Designing a minibinder against hypoxanthine phosphoribosyltransferase

The target, hypoxanthine phosphoribosyltransferase from Chloroflexota: MRETYPDVNVKLLYRKDFHRLLAKYGFGPLSGPDVPRISKVLFTERQIGQKVEELGKALSADYAGSQPVLVGVQRGMVCFMADLMRHISLPIRMDFMSISHYAGEDGPGIRITKSLDIDIEGADIILVEDIVDTGMTLNWLTGYLHSLSPSSVEVCALLDKRVRRIADVEIKYVGLEAPDEFLVGYGLDYMETYRNLPFIATLRPEENS

The starting binder, 79 residues long: EQEIKLEIEPGQSQVKSAVESDKFYIEIVAMLNKKGNLIVILVIEDKKTGEIYPITIEVPYTPENIEKLKSLIFDILEL

Computed backbone of the complex, before any changes:
């Protein structure tokens, strides 16, 4: 016994068995310049699947007797929407919107670049989001959807970055709480990469000094 | 018998598989980078603690390295 560490350092040494096995096969320290910048896996594919199933069941129960319309915005929700709808045991419809942000004379604004094809007047709407951080875009979207005279609008978000919240928005269906970090995988991207990873992870810092 | 998928077939960009033991659940993603090297991401969940250990490995895409990676994964399962 050459060195004694506090409990935190003992936990770091707890996985020496993984490092020993890597060394056994000639795999050095993790990473190289071309290795994906994955820093930490926050949610495994299994964990995501369990939570999405729970959300689908909750929607099925709460909207019993209805035919809700699931509305997705942008591309990041694609994996979530696809898996979520397959756990909803109701007849459903779905549609997509696209928006863009711009800098206006009176500050930033939002423009719809692809509007809904389905007439949602009188419909129960479920706005499907991959991640909500400040809530500013969500607040705008819910206001817009309400202007189309639906029967109801509720939000279903896979990830809630509550610590980043600025707008006073209600999210009735939340899958997982997310830390204040940049996330990729399961439809979430960085420069159109990592979307098809089956898990959700953080990225390593890009810069060195 | 559980199958570890590390071979990238023509037309694939990545493959995924999962294996488990009494102690661990391992999700595996394999892909080729622009240089043609094999990148393997192991997402190891300790079933007892719930802790998640990501391991990323980049090696030349060769049958020898594929066999070494499969052996590594099975050894992890047997810890």
């Amino acid at each position: 016994m050459r060195e004694t560490y506090p409990d935190v350092n003992v936990k770091l040494l707890y996985r020496k068995d993984f490092h020993r096995l890597l060394a056994k096969y000639g795999f050095g320290p993790l990473s190289g310049p071309d290795v994906p910048r994955i820093s930490k896996v926050l949610f495994t594919e299994r964990q995501i699947g369990q939570k999405v199933e729970e959300l689908g069941k909750a929607l099925s129960a709460d909207y019993a007797g209805s035919q809700p319309v699931l509305v997705g915005v942008q591309r990041g929700m694609v994996c979530f929407m696809a898996d979520l709808m397959r756990h909803i045991s109701l007849p459903i419809r779905m549609d997509f919107m696209s928006i863009s942000h711009y800098a206006g004379e009176d500050g930033p604004g939002i423009r719809i670049t692809k509007s809904l094809d389905i007439d949602i007047e009188g419909a129960d709407i479920i706005l499907v989001e991959d991640i909500v951080d400040t809530g500013m875009t969500l607040n705008w979207l819910t206001g817009y959807l309400h202007s189309l005279s639906p029967s109801s609008v509720e939000v279903c978000a896979l990830l809630d970055k509550r610590v980043r919240r600025i707008a006073d928005v209600e999210i009735k269906y939340v899958g997982l709480e997310a830390p204040d970090e940049f996330l990729v995988g399961y439809g979430l991207d960085y420069m159109e990469t990592y979307r098809n990873l089956p898990f959700i992870a953080t990225l390593r810092p890009e810069e060195n000094s | 018998e559980q199958e570890i998928k590390l071979e990238i077939e023509p037309g694939q960009s990545q493959v995924k598989s999962a294996v488990e033991s009494d102690k661990f659940y391992i999700e595996i993603v394999a892909m080729l980078n622009k240089k043609g090297n094999l990148i393997v991401i192991l997402v190891i969940e300790d079933k007892k603690t719930g802790e998640i250990y990501p391991i990323t490995i980049e090696v030349p895409y060769t049958p020898e390295n594929i066999e070494k990676l499969k052996s590594l994964i099975f050894d992890i399962l047997e810890l």

The site had a hydrophobic patch, formed by target Phe18, Leu21, Leu22, Tyr25 and Phe27, against which lay the binder's helix and fourth strand. The binder's strands also covered target Val41, Pro198 and Phe199. Around these surfaces the target offered charged side chains, including Arg15, Lys24, Asp34, Glu45 and Arg46.

All structures here were computed, and the binding outcomes are predictions drawn from them rather than measurements.

1. For this binder, aspartate in place of Glu27 with glutamine in place of Glu45 was predicted to hinder binding greatly. On the second strand, Glu27 had hydrogen-bonded to the backbone of target Glu45 and Arg46. On the third, binder Glu45 had formed a salt bridge with that arginine. The variant could not be placed reliably on the target. Shorter reach at 27 or lost charge at 45 might have been responsible.

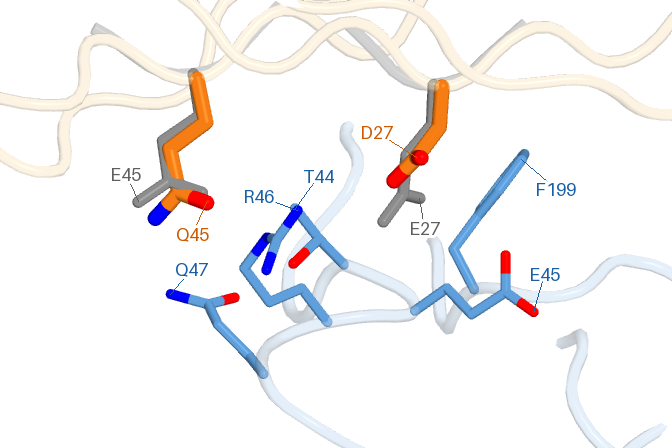
Aspartate in place of Glu27 and glutamine in place of binder Glu45, with old side chains gray, new ones orange, and target residues, including Thr44, Glu45 and Arg46, blue. Only one of the repeated predictions is pictured each time, with dashes for its possible hydrogen bonds; the text counts only contacts that most of the models share.

2. The variant with tryptophan in place of Asp46 and tyrosine in place of Lys68 was predicted to be an impaired binder. Asp46, on the third strand, had paired with target Arg15, while Lys68, in the helix, had rested on target Tyr25 and Phe27. No trustworthy complex emerged, so the lost charge pair and the added bulk both remained possible causes.

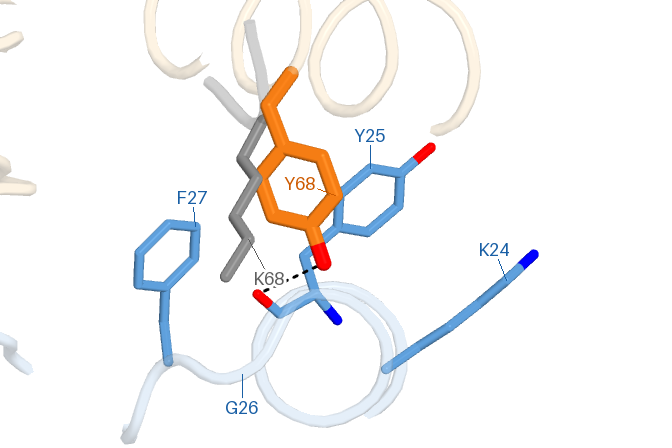
Tyrosine in place of Lys68, near target Tyr25 and Phe27.

3. When it came to tyrosine in place of Leu69, predicted binding got far worse. This helix leucine had packed against target Phe27. The variant's placement was uncertain, but a larger ring with a polar hydroxyl probably fitted poorly in a space suited to leucine.

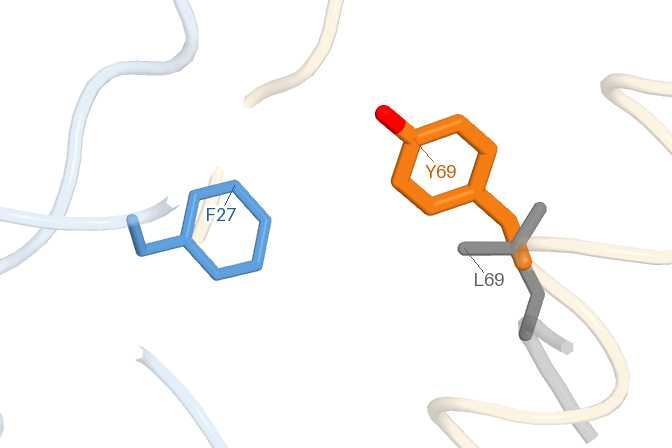
Tyrosine in place of Leu69, beside target Phe27.

4. Leucine in place of Ile41, together with threonine in place of Ile55, severely hindered modeled binding. Ile41, on the third strand, had touched target Phe199, and Ile55, on the fourth, had met target Phe18, Leu22 and Leu30. There was no dependable bound structure to inspect. A small polar threonine would be expected to cover that greasy surface poorly, although neither edit was tested alone.

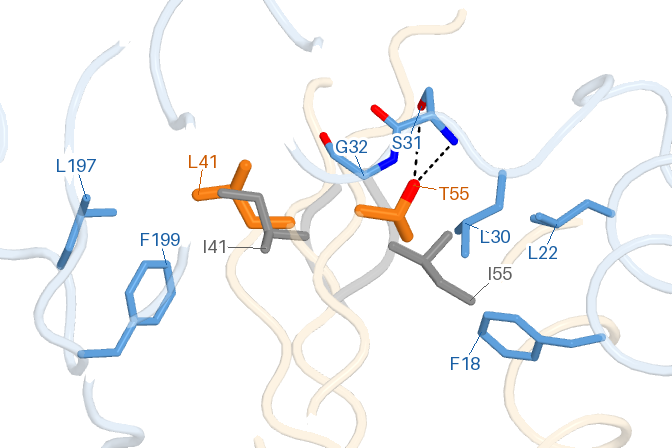
Threonine in place of Ile55 and leucine in place of Ile41, with target Phe18, Leu22, Leu30 and Phe199.

5. For tyrosine in place of Gln14, the computed verdict was a greatly impaired binder. The first-strand glutamine had lain against target Asn196 and hydrogen-bonded to its backbone. A rigid ring may not have fitted where the flexible amide did, though the modeled arrangement was too doubtful to confirm this.

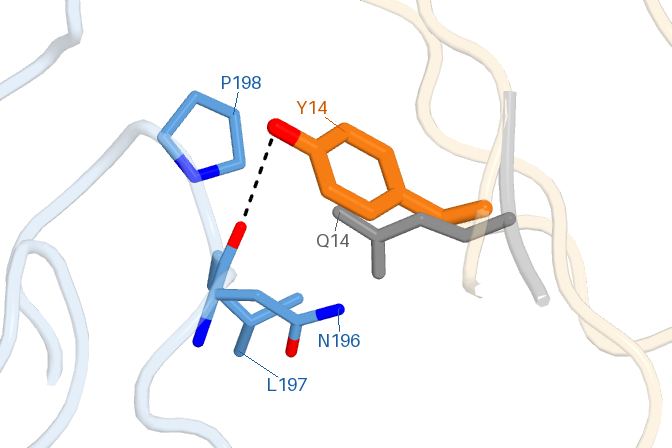
Tyrosine in place of Gln14, near target Asn196, Leu197 and Pro198.

6. With lysine in place of binder Tyr25 and valine in place of Ile76, predicted binding fell sharply. The second-strand tyrosine had leaned on target Arg46, and the helix isoleucine on target Phe18 and Leu21. No convincing binding mode was found. Lysine may have repelled the arginine, and the smaller valine may have left a gap over the hydrophobic patch.

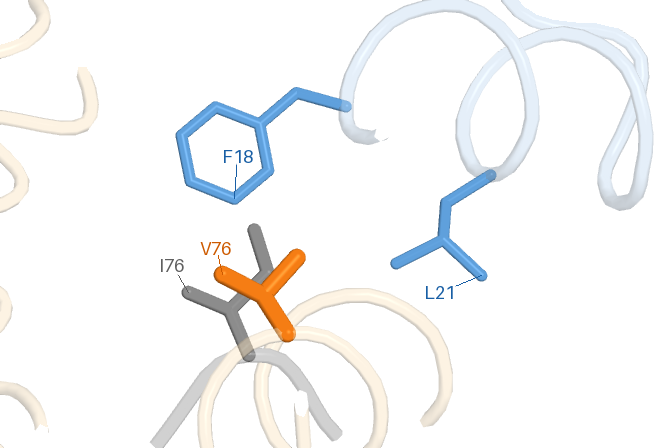
Valine in place of Ile76, beside target Phe18 and Leu21.

7. For this binder, histidine in place of Lys16 with phenylalanine in place of Asp75 was predicted to hinder binding. On the first strand, histidine stayed against target Pro198 but traded a salt bridge with target Glu45 for a hydrogen bond to the backbone of target Asn196. In the helix, phenylalanine touched target Tyr5 and Leu21, giving up aspartate's salt bridge to target Lys24 and hydrogen bond to target Tyr25. Binder Asp46 also lost its pairing with target Arg15. The new contacts apparently did not repay these losses.

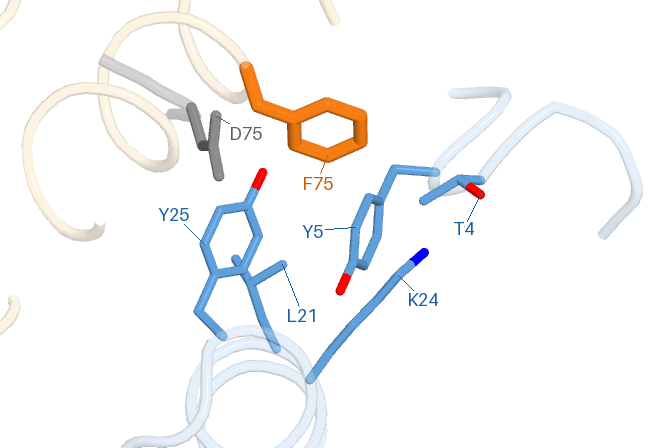
Phenylalanine in place of Asp75, with target Tyr5, Leu21, Lys24 and Tyr25.

8. The variant with asparagine in place of binder Glu45 was computed to be a weaker binder. The short, neutral side chain only grazed target Thr44, and the salt bridge to target Arg46 was gone. Binder Glu20 picked up that arginine, but binder Asp46 parted from target Arg15. This suggested that glutamate's charge and reach mattered here, consistent with variant 1.

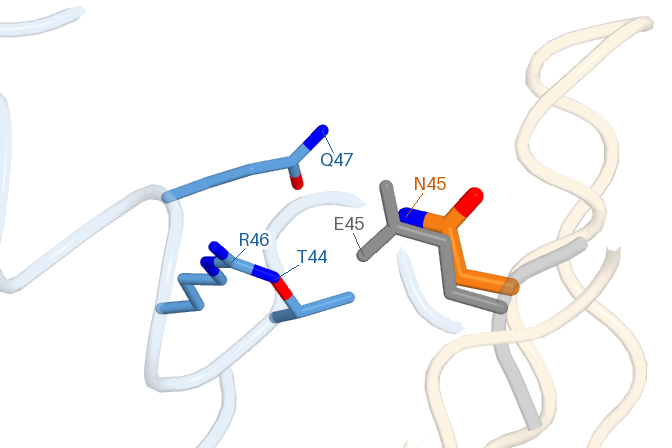
Asparagine in place of binder Glu45, near target Thr44, Arg46 and Gln47.

9. When it came to asparagine in place of Lys35, predicted binding got better. The loop lysine had formed a salt bridge with target Asp34, which asparagine hardly reached. Meanwhile, binder Lys34 settled against that aspartate and binder Pro54 against target Ile38. These shifts may have helped, but the contacts did not clearly explain the gain. The variant replaced the starting binder as the best design so far.

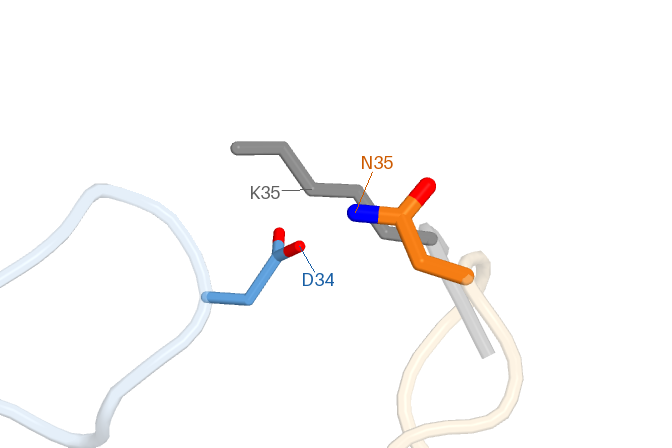
Asparagine in place of Lys35, beside target Asp34.

10. Added to that design, isoleucine in place of Thr56 and lysine in place of Glu58 helped modeled binding. Both of the old fourth-strand residues had rested on target Val35. Isoleucine lightly brushed target Leu30, Val35, Pro36 and Ile38, while lysine made a salt bridge with target Asp34. Binder Asn33 gained a hydrogen bond to the same aspartate, and binder Gln14 lost its bond to target Asn196. The charge reversal offered a plausible explanation, but its effect was not isolated. Both edits were carried forward with Asn35.

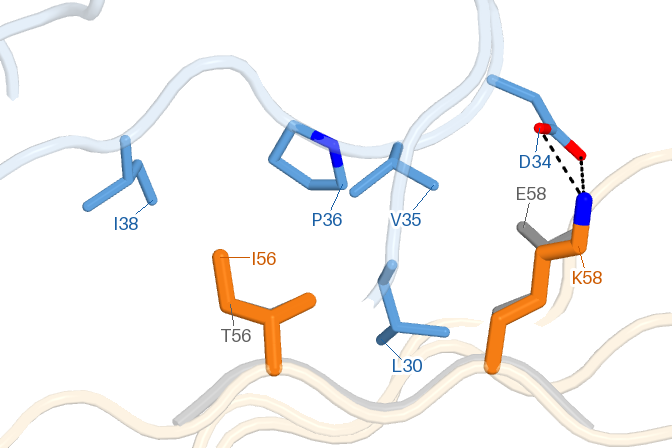
Isoleucine in place of Thr56 and lysine in place of Glu58, with target Leu30, Asp34, Val35, Pro36 and Ile38.

11. For asparagine in place of Ser71, the predicted verdict was a binder roughly equivalent to the best design so far. This helix position still lay against target Tyr25 and added a hydrogen bond to it through the binder's backbone. The bond brought no evident benefit, and the edit was not kept.

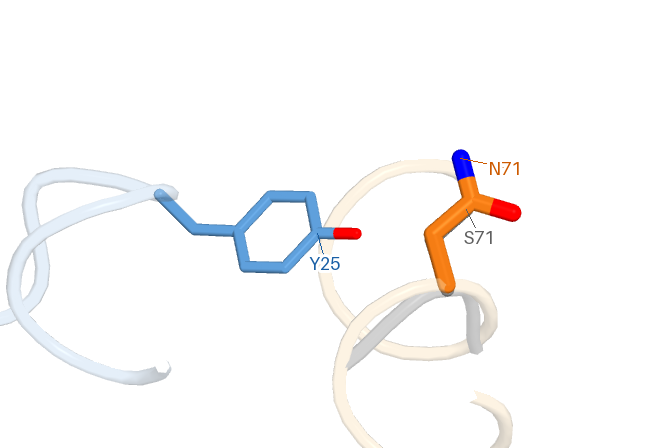
Asparagine in place of Ser71, beside target Tyr25.

12. With asparagine in place of Asp75, computed binding got worse. The amide preserved the contact with target Leu21 and the hydrogen bond to target Tyr25, but lost the packing on that tyrosine and the salt bridge to target Lys24. Because the two side chains are similar in size, the result pointed to the negative charge, which variant 7 had also removed.

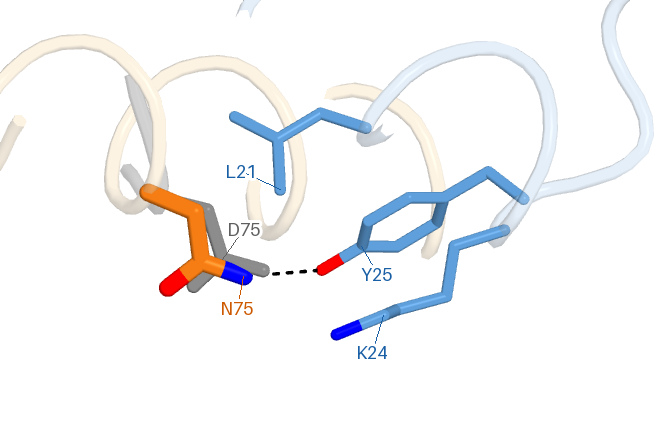
Asparagine in place of Asp75, with target Leu21, Lys24 and Tyr25.

13. For this binder, glutamate in place of Ile44 with alanine in place of Leu79 was predicted to hinder binding greatly. Ile44, on the third strand, had covered target Phe18, and the terminal Leu79 had met target Asp17, Phe18 and Leu21. Glutamate found no lasting contact, and alanine scarcely reached target Leu21. Binder Phe24 also came away from target Phe18, as did binder Ile55 and Ile57 from target Leu22. Together, the edits seemed to loosen packing across the hydrophobic patch.

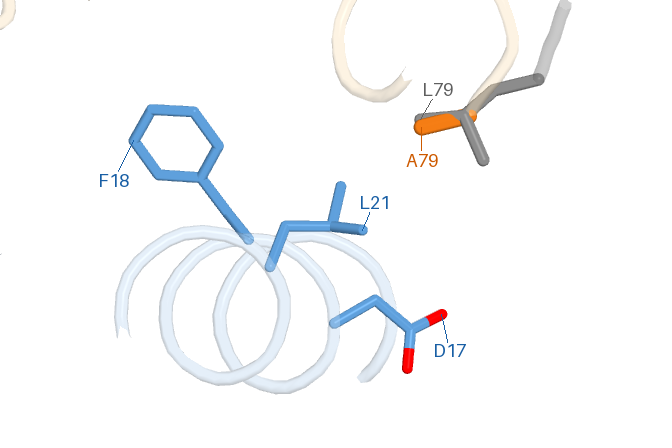
Alanine in place of Leu79, near target Asp17, Phe18 and Leu21.

14. The variant with glutamine in place of Glu51 was predicted to bind about as well as the best design so far. The fourth-strand glutamate had only skimmed target Lys11, and glutamine had no consistent partner. The position appeared to contribute little, and the edit was left behind.

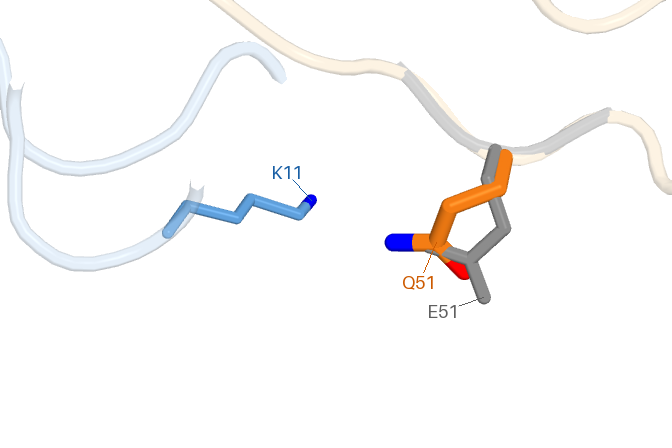
Glutamine in place of Glu51, with target Lys11.

15. When it came to phenylalanine in place of Val29, predicted binding got better. On the second strand, valine had reached only target Pro198, whereas the ring also met target Glu45 and Phe199. Binder Ile56 settled onto target Ile38, while binder Lys16 left target Pro198. The larger side chain probably filled space that valine had left open. The edit was kept.

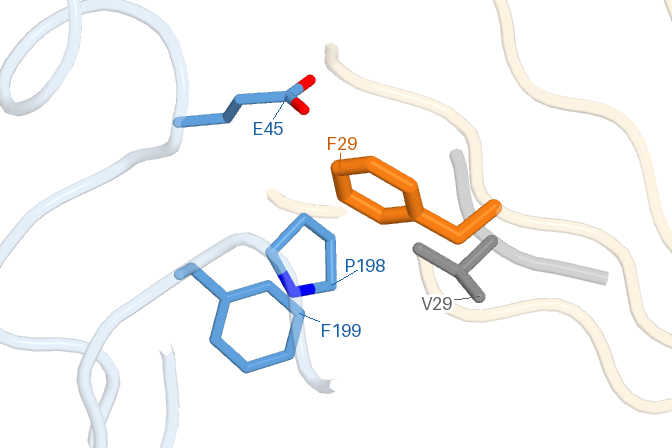
Phenylalanine in place of Val29, with target Glu45, Pro198 and Phe199.

The best design overall carried Phe29, Asn35, Ile56 and Lys58, and was predicted to bind far better than the start, with a confidently modeled interface.

Its sequence: EQEIKLEIEPGQSQVKSAVESDKFYIEIFAMLNKNGNLIVILVIEDKKTGEIYPIIIKVPYTPENIEKLKSLIFDILEL

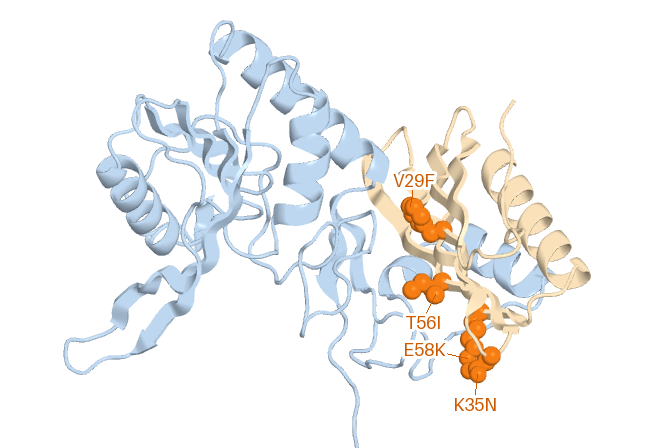
The whole final complex, with the target pale blue, the binder pale orange, and side chains that differ from the start as orange spheres.

The predictions favored a binder that kept the target's hydrophobic patch well covered. Binder Ile44, Ile55, Leu69, Ile76 and Leu79 supplied aliphatic side chains there, as did the untested Ile57 and Leu72. Variants that made this group smaller or more polar fared much worse, although only Leu69 was edited alone. Over target Pro198 and Phe199, an aromatic ring at binder position 29 was preferred to valine.

Around this core, the predictions favored complementary charges: binder Glu45 for target Arg46 and binder Asp75 for target Lys24. Paired edits gave less direct support for binder Lys58 facing target Asp34, binder Asp46 facing target Arg15, binder Lys16 facing target Glu45, and binder Glu27 reaching the target backbone. Not every salt bridge was needed, since neutral asparagine did better than lysine at binder position 35. The changes to avoid in the binder, by these predictions, were thinning the hydrophobic cover, neutralizing the acids at 45 and 75, and placing tyrosine at 14 or 69.